The target was the putative divalent ion tolerance protein CutA from Nitrobacteraceae.

Target sequence: MADDVCIVMTTVTTPEQAKALARAVVDARLAACAQTLPISSCYRWEGKVVEDGEQMILFKTRTDQFAVLEVLLLELHPYDTPEIIRLPVDGVGEKYRAWLMGEVG

Starting minibinder sequence: NPRYRTKPYGQKPILSPEEEARHIPAATLVAVVAADFLRRLAERGREDYPHRITVEERQQIILDLTREEKGPLTEEEVQIVKRMARRLYEALTQ

Folding the sequences together gives this model.
């Protein structure tokens, strides 16, 4: 059963911001892993559609850590209203799950 | 400031490297210390604290626990503790 594992997603602007946030979260043992990728964002702002480059961060963690992880992200995040989304996980490989569960908390 | 107005999400003021070097470790430690205390409070509060604990009392306990782990706190770090303690309480008791 994988419903005790989740992915938490957020976005920041620069690779430096992503690195700092990822390190803080992993150091706090609020995620076992943080993976960062460059993205293109398209969204509506002030009545217009705009496009930006951003950095997406995926945290692999335990579902029971989301509340605490969200608070740390809100404190450290460079945006005032950051995108913080929890994605449920239906399945995860058992060896990876065992490692993840031991590295969080 | 144009940098703070180019994103729909808003942008916080940029911290100096020295401020960041203090802020990140303090926030990280508070997340761990305060979460442990607040979970215990939710589970054992009436046994350990037979009276209702005020916001100020929770913050003081978390400050004391943080000082035990880190040593003396700057004024800025005290504000980090107080702010995060409030948010963690709300998140863990909802």
């Amino acid at each position: 059963m994988a419903d005790d594992v989740c992915i938490v997603m957020t976005t920041v602007t620069t690779p430096e911001q992503a690195k700092a946030l990822a390190r803080a979260v992993v150091d706090a043992r609020l995620a076992a892993c943080a993976q960062t990728l460059p993205i293109s964002s398209c969204y509506r702002w002030e009545g217009k559609v705009v496009e930006d480059g951003e950095q997406m961060i995926l945290f692999k963690t335990r579902t029971d850590q989301f509340a605490v992880l969200e608070v740390l992200l809100l404190e450290l995040h460079p945006y005032d209203t950051p995108e913080i989304i929890r994605l449920p996980v239906d399945g995860v490989g058992e060896k990876y799950r065992a490692w993840l569960m031991g590295e969080v908390g | 400031n144009p940098r703070y107005r180019t994103k729909p999400y808003g942008q916080k003021p940029i911290l100096s490297p020295e401020e960041e070097a203090r802020h990140i470790p303090a926030a990280t430690l508070v997340a761990v210390v305060a979460a442990d205390f607040l979970r215990r409070l939710a589970e054992r509060g009436r046994e350990d604290y037979p009276h209702r604990i005020t916001v100020e009392e929770r913050q003081q306990i978390i400050l004391d626990l943080t000082r035990e782990e880190k040593g003396p706190l700057t004024e800025e770090e005290v504000q980090i503790v107080k702010r995060m303690a409030r948010r963690l309480y709300e998140a863990l008791t909802q």

All structures and binding outcomes described here were computed, and none was measured.

## Variant 1: Q11P/K12I

Q11P/K12I altered a binder loop. Q11 grazed target residues P78 to D80, while K12 lay along H77 to D80 and hydrogen-bonded to the target backbone at L74, E75, H77 and P78. The variant's predicted grip was far looser than that of the starting design, the initial running best. No reliable pose emerged. Isoleucine cannot make lysine's side-chain hydrogen bonds, and proline restricts the backbone, so either edit could have been responsible.

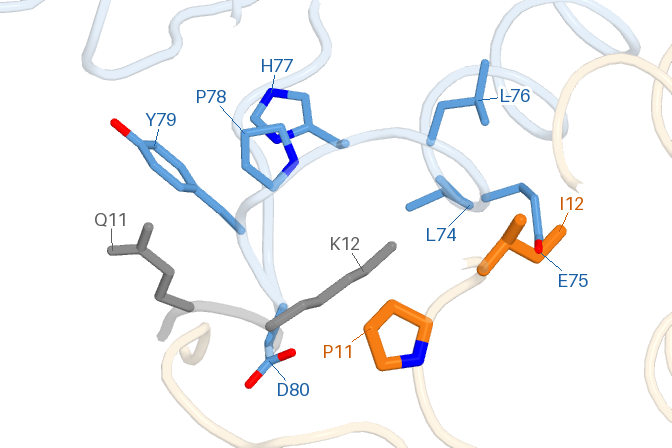
Q11P/K12I overlaid on the earlier pose near target L74 to D80, with old side chains gray, new ones orange and target residues blue. The close-ups each come from a single predicted structure, whose polar contacts are dashed; some don't hold up in repeat predictions, and the text doesn't count them.

## Variant 2: A27I/L92Y

A27I/L92Y enlarged two helical residues that touched target L76 and V68, respectively. Predicted binding trailed that of the running best by a wide margin. The binder could not be placed with confidence, perhaps because one or both larger side chains crowded the interface.

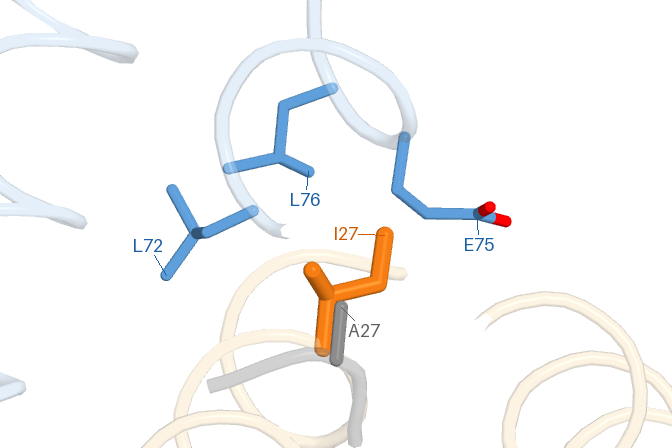
A27I beside target L72, E75 and L76.

## Variant 3: Q11V/K12F/A91L

Q11V/K12F/A91L changed the loop pair beside target L74 to D80, along with A91, which rested on target A67. Applied to the running best, the edits were predicted to disfavor binding strongly. The bound arrangement was uncertain. Loss of K12's side-chain hydrogen bonds was a plausible cause shared with variant 1, though neither variant isolated it.

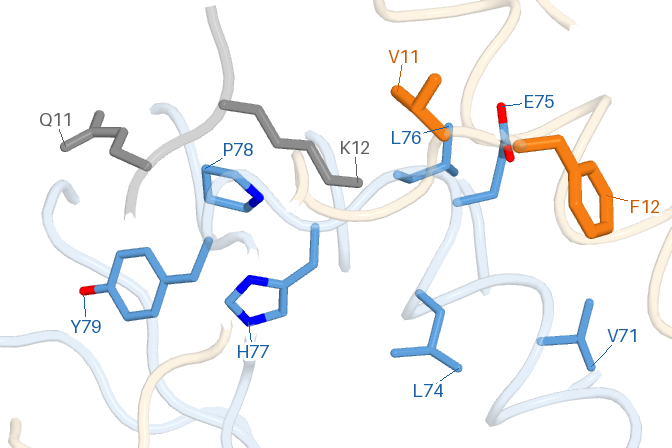
Q11V/K12F overlaid on the earlier pose near target L74 to Y79.

## Variant 4: A35K/Y49F

A35K/Y49F replaced a first-helix alanine that touched target V68 and a second-helix tyrosine with no lasting target contact. After these edits, the binder showed a large gain in predicted affinity and became the running best.

K35 lay against target R29, L30 and V68 and hydrogen-bonded to the backbone of A28 and G105. The binder's fourth helix added contacts with target A67, V71 and L74, although its L92 left V68. Lysine probably suited the site because its hydrocarbon stem can cover nonpolar surface while its amine reaches backbone carbonyls. An indirect contribution from Y49F remained possible.

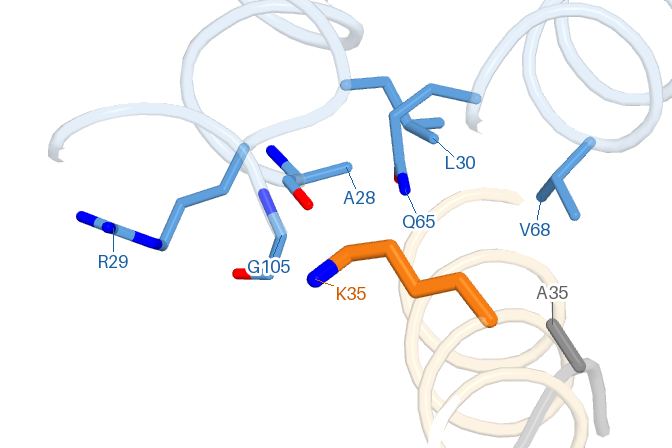
A35K among target A28, R29, L30, V68 and G105.

## Variant 5: H23D/A31R/K35A

H23D/A31R/K35A replaced H23, which hydrogen-bonded to target E75, and A31, which touched target L72, and removed the lysine bridging target A28 and G105. The modelled grip was far looser than before. In a different pose, R31 formed a salt bridge with target E75, A35 met target L72, and D23 had no stable partner. The new ion pair apparently could not offset the lost hydrogen bonds and rearranged packing.

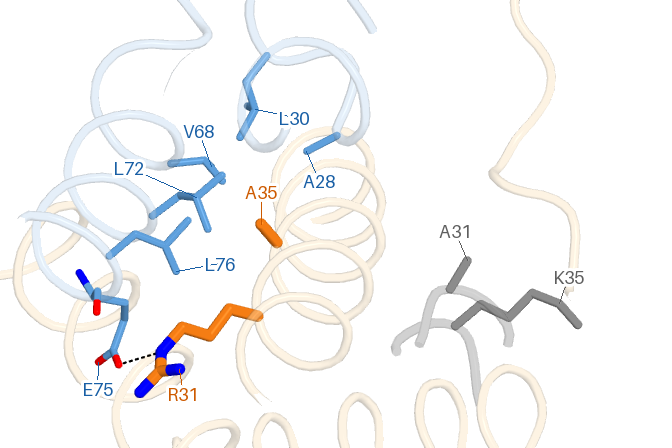
A31R/K35A near target A28, L72 and E75, with the old binder overlaid on the new pose.

## Variant 6: K7G/Y9F

K7G/Y9F removed a loop lysine salt-bridged to target D52 and E54, and the hydroxyl of a tyrosine that lay on target T81. Computed binding resembled that of the running best, and the edits were not kept. G7 only brushed target W45, while F9 touched target Y79 and made backbone hydrogen bonds with D80 and T81. The salt bridges seemed dispensable, as ion pairs exposed to water often are.

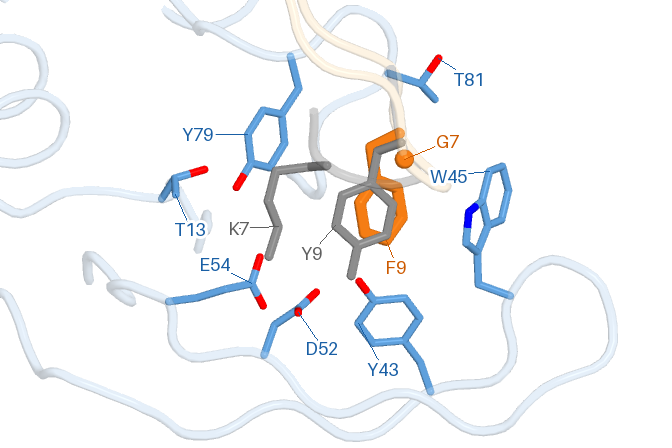
K7G/Y9F near target W45, D52, E54, Y79 and T81.

## Variant 7: A27R/R87W

A27R/R87W changed the alanine against target L76 and an arginine that lay across target V71 and L74 and paired with E75. Applied to the running best, the pair heavily disfavored binding in the prediction. No dependable pose was found. Arginine may have been too large for position 27, as suspected for isoleucine, and tryptophan could not preserve the salt bridge.

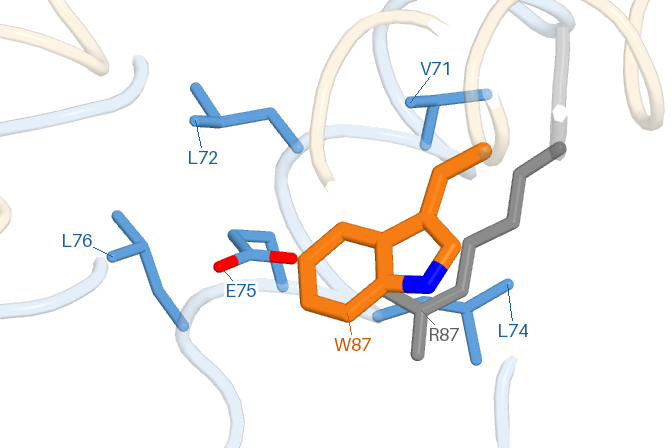
R87W overlaid on the earlier pose beside target V71, L74 and E75.

## Variant 8: A31E/L88Q

A31E/L88Q made two nonpolar residues polar: A31 touched target L72, and L88 covered target A67, V68 and V71. After the edits, expected affinity fell far below that of the running best. The binder's placement was unresolved. Burying a carboxylate or an amide against this hydrophobic surface would probably sacrifice hydration without supplying hydrogen-bond partners.

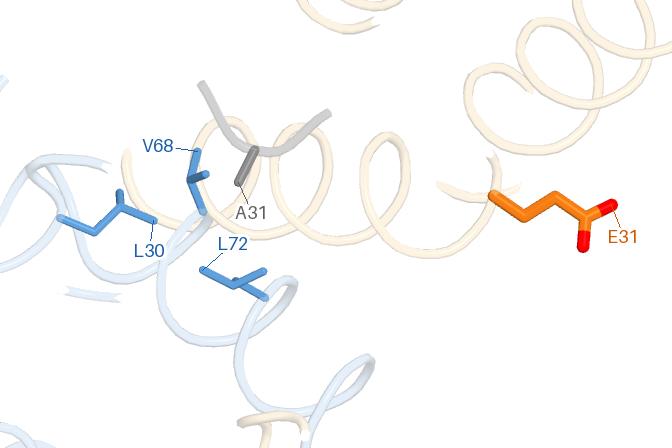
A31E overlaid on the earlier pose near target L30, V68 and L72.

## Variant 9: K7G/A34Q/I62F

K7G/A34Q/I62F removed the salt bridges to target D52 and E54 and changed two helical residues lacking regular target contact. The predicted grip was much looser than that of the running best. Q34 reached target V68, F62 stayed off the interface, and binder P8, G10 and K35 lost contacts with target W45, D80 and L30, respectively. Since K7G had been tolerated in variant 6, suspicion fell on the two enlarged helical residues.

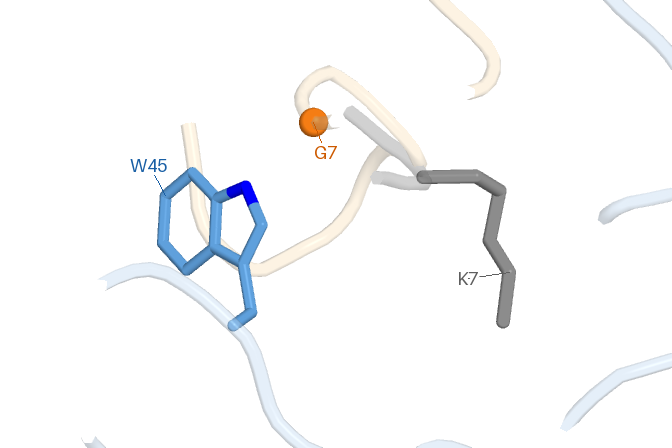
K7G near target W45, with the old binder overlaid on the new pose.

## Variant 10: Y9G/T28K

Y9G/T28K replaced the tyrosine on target T81 and a threonine on target A28. Modelled binding was comparable to that of the running best, which stayed unchanged. G9 kept the backbone hydrogen bond to target T81, while K28 touched target A24 and formed a salt bridge with D27. Position 9 appeared to act through its main chain, which would explain why both phenylalanine and glycine were tolerated.

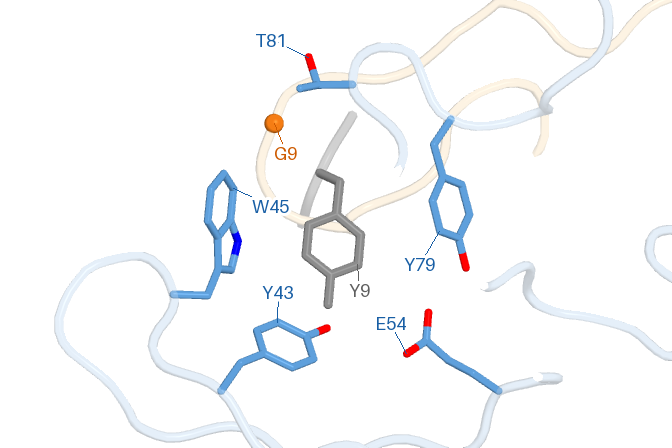
Y9G near target Y43, W45, Y79 and T81.

## Variant 11: K7G/P25K/R58F

K7G/P25K/R58F removed the lysine paired with target D52 and E54 and changed two helical residues that had no persistent target contact. Applied to the running best, the edits were predicted to favor binding, and all three were carried forward.

None of the new residues engaged the target steadily. The pose shifted, and the binder loop gave up contacts with target W45, D80 and T81, so the contacts did not explain the gain. Replacing proline may have steadied the first helix, but that edit was not tested alone.

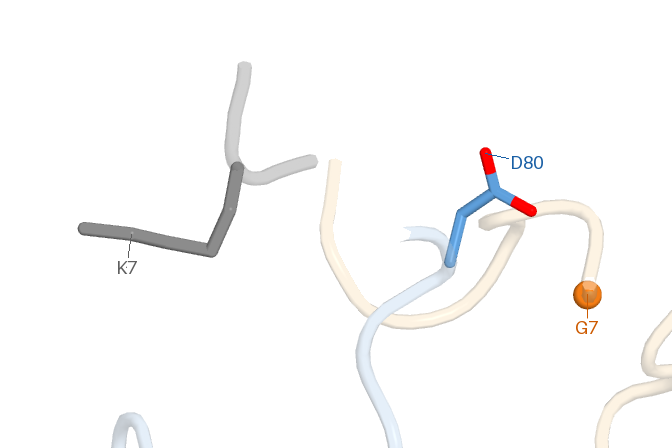
K7G near target D80, with the old binder overlaid on the new pose.

## Variant 12: A21E/K35N

A21E/K35N changed an alanine without a target partner and the lysine that now hydrogen-bonded to the target's A28 backbone and touched L30 and G105. After the edits, predicted affinity was about level with the running best, and neither was retained. E21 found no partner, while N35 hydrogen-bonded to target Q65 and rested on V68. Asparagine seemed to offer another way of combining a polar bond with packing.

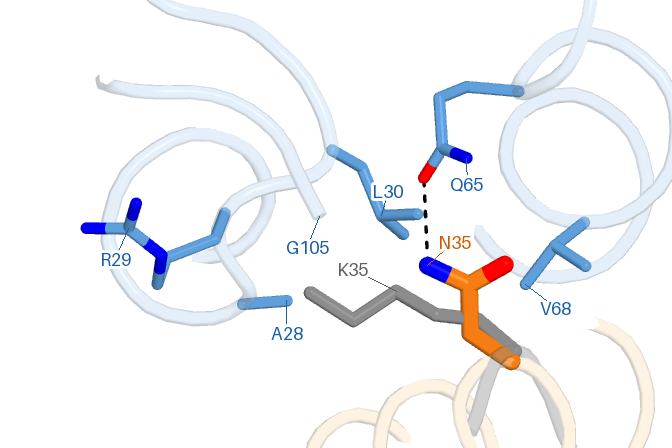
K35N among target A28, L30, Q65, V68 and G105.

## Variant 13: K12W/A31M

K12W/A31M replaced the lysine bonded to the target backbone at L74 and H77 and the alanine on target L72. The computed grip was far looser than before. W12 made no lasting contact, whereas M31 touched target A28, L30, V68, V71 and L72. The pose shifted, separating binder T28 from target A28 and binder L88 from target A67. Methionine may have acted as a wedge, although losing K12 could also have accounted for the result.

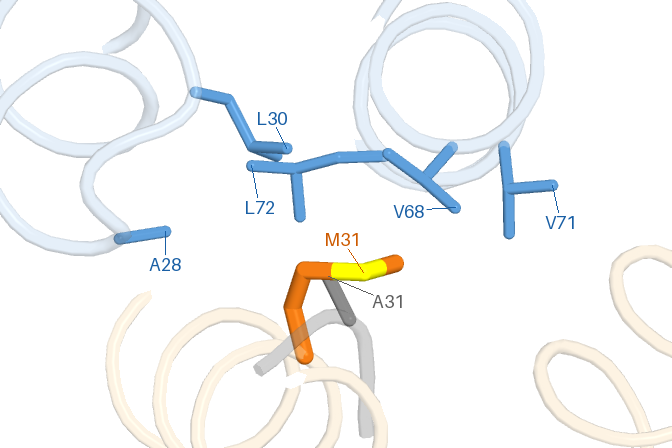
A31M among target A28, L30, V68, V71 and L72.

## Variant 14: K35L/I80R

K35L/I80R exchanged the lysine bonded to target A28 and an isoleucine that skimmed target E75. Predicted binding fell far behind that of the running best. L35 nestled against target L30, Q65 and V68 without a hydrogen bond, and R80 formed a salt bridge with target E75. Packing alone may have been insufficient at position 35, and another arginine probably offered little where binder R83 and R87 already paired with the same glutamate.

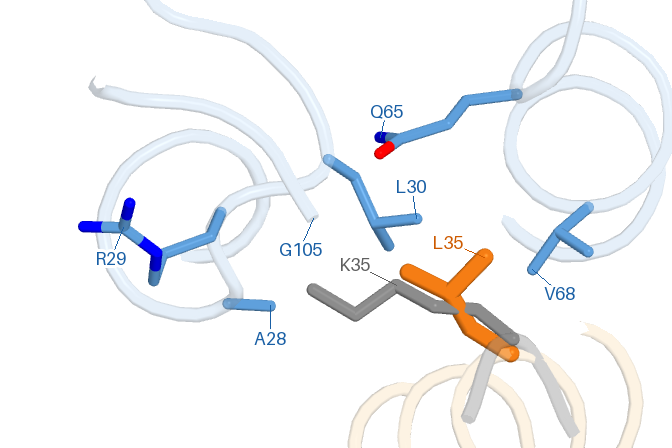
K35L among target A28, L30, Q65 and V68.

## Variant 15: P2L/H23W/A27G

P2L/H23W/A27G altered a loop proline without a target partner, the histidine bonded to target E75 and the alanine on target L76. Applied to the running best, the set disfavored modelled binding. In a shifted pose, W23 retained a hydrogen bond to target E75 and reached L76, while G27 merely grazed target L72. Glycine may have cost both a snug methyl contact and some helix stability, though its effect was not isolated.

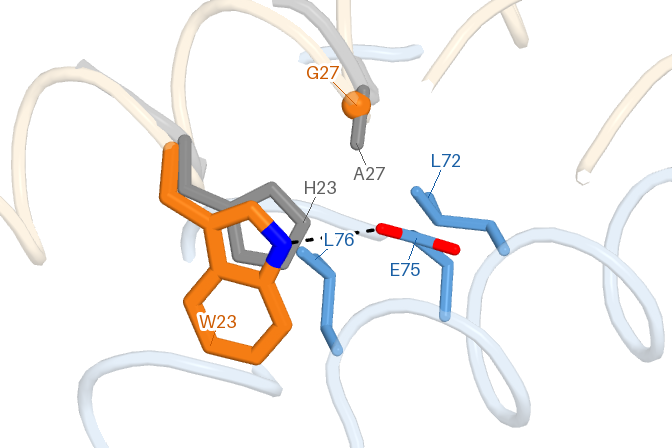
H23W/A27G beside target L72, E75 and L76.

## Variant 16: T28E/R87M/L88F

T28E/R87M/L88F changed the threonine on target A28, the arginine paired with target E75 and the leucine spanning target A67, V68 and V71. After these edits, the binder showed a large predicted loss in affinity relative to the running best. The pose moved, with E28 close to the like-charged target D27. M87 preserved packing but not the salt bridge, and F88 missed target A67. Repulsion, lost charge pairing and poorer fit could each have contributed.

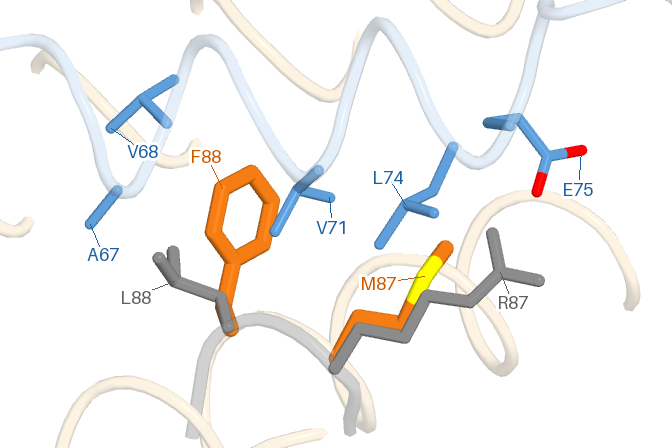
R87M/L88F against target A67, V68, V71, L74 and E75.

## Variant 17: K35T/L88V/L92Q

K35T/L88V/L92Q replaced the lysine bonded to target A28, the leucine over target A67, V68 and V71, and a leucine that brushed A67. The expected grip was looser than that of the running best. T35 touched only target G105, V88 reached only target V71, and Q92 remained marginal. The shorter side chains at positions 35 and 88 probably lacked the reach to span their sites.

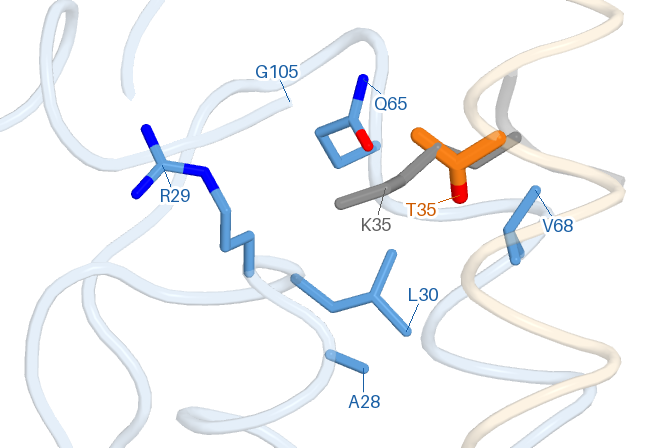
K35T among target A28, L30, V68 and G105.

## The final design

The overall best was variant 11, which carried K7G/P25K/A35K/Y49F/R58F relative to the start. It was predicted to bind far better than the starting design, with a confidently modelled interface.

Final sequence: NPRYRTGPYGQKPILSPEEEARHIKAATLVAVVAKDFLRRLAERGREDFPHRITVEEFQQIILDLTREEKGPLTEEEVQIVKRMARRLYEALTQ

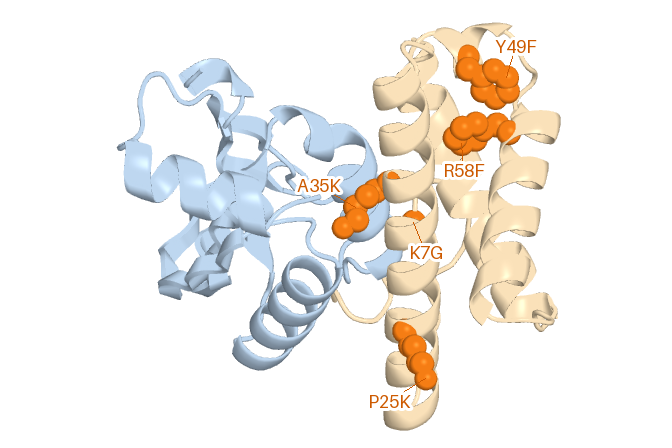
The final complex, with the target pale blue, the binder pale orange and side chains that differ from the start as orange spheres.

The predictions favored a binder whose first and fourth helices covered the target's nonpolar surface at A28, L30, A67, V68, V71, L72 and L76. Binder I24, V32, M84 and L88 supplied hydrophobic packing, with small alanines at positions 27 and 31. Polar groups completed the fit: binder H23, R83 and R87 engaged target E75, and K12 hydrogen-bonded to the target backbone. Position 35 fared best with a side chain that both packed and hydrogen-bonded, either lysine or asparagine. Position 28 accepted threonine or lysine, and the side chains at 7 and 9 appeared expendable.

Because edits always came in groups, these preferences remained inferences. The predictions weighed against hydrophobic replacements for K12, bulk at 27 or 31, glycine at 27, an acidic residue near target D27, loss of the R87 salt bridge, and polar, shorter or aromatic substitutes for L88. They generally favored preserving close helical packing and its flanking hydrogen bonds over adding bulk or further salt bridges.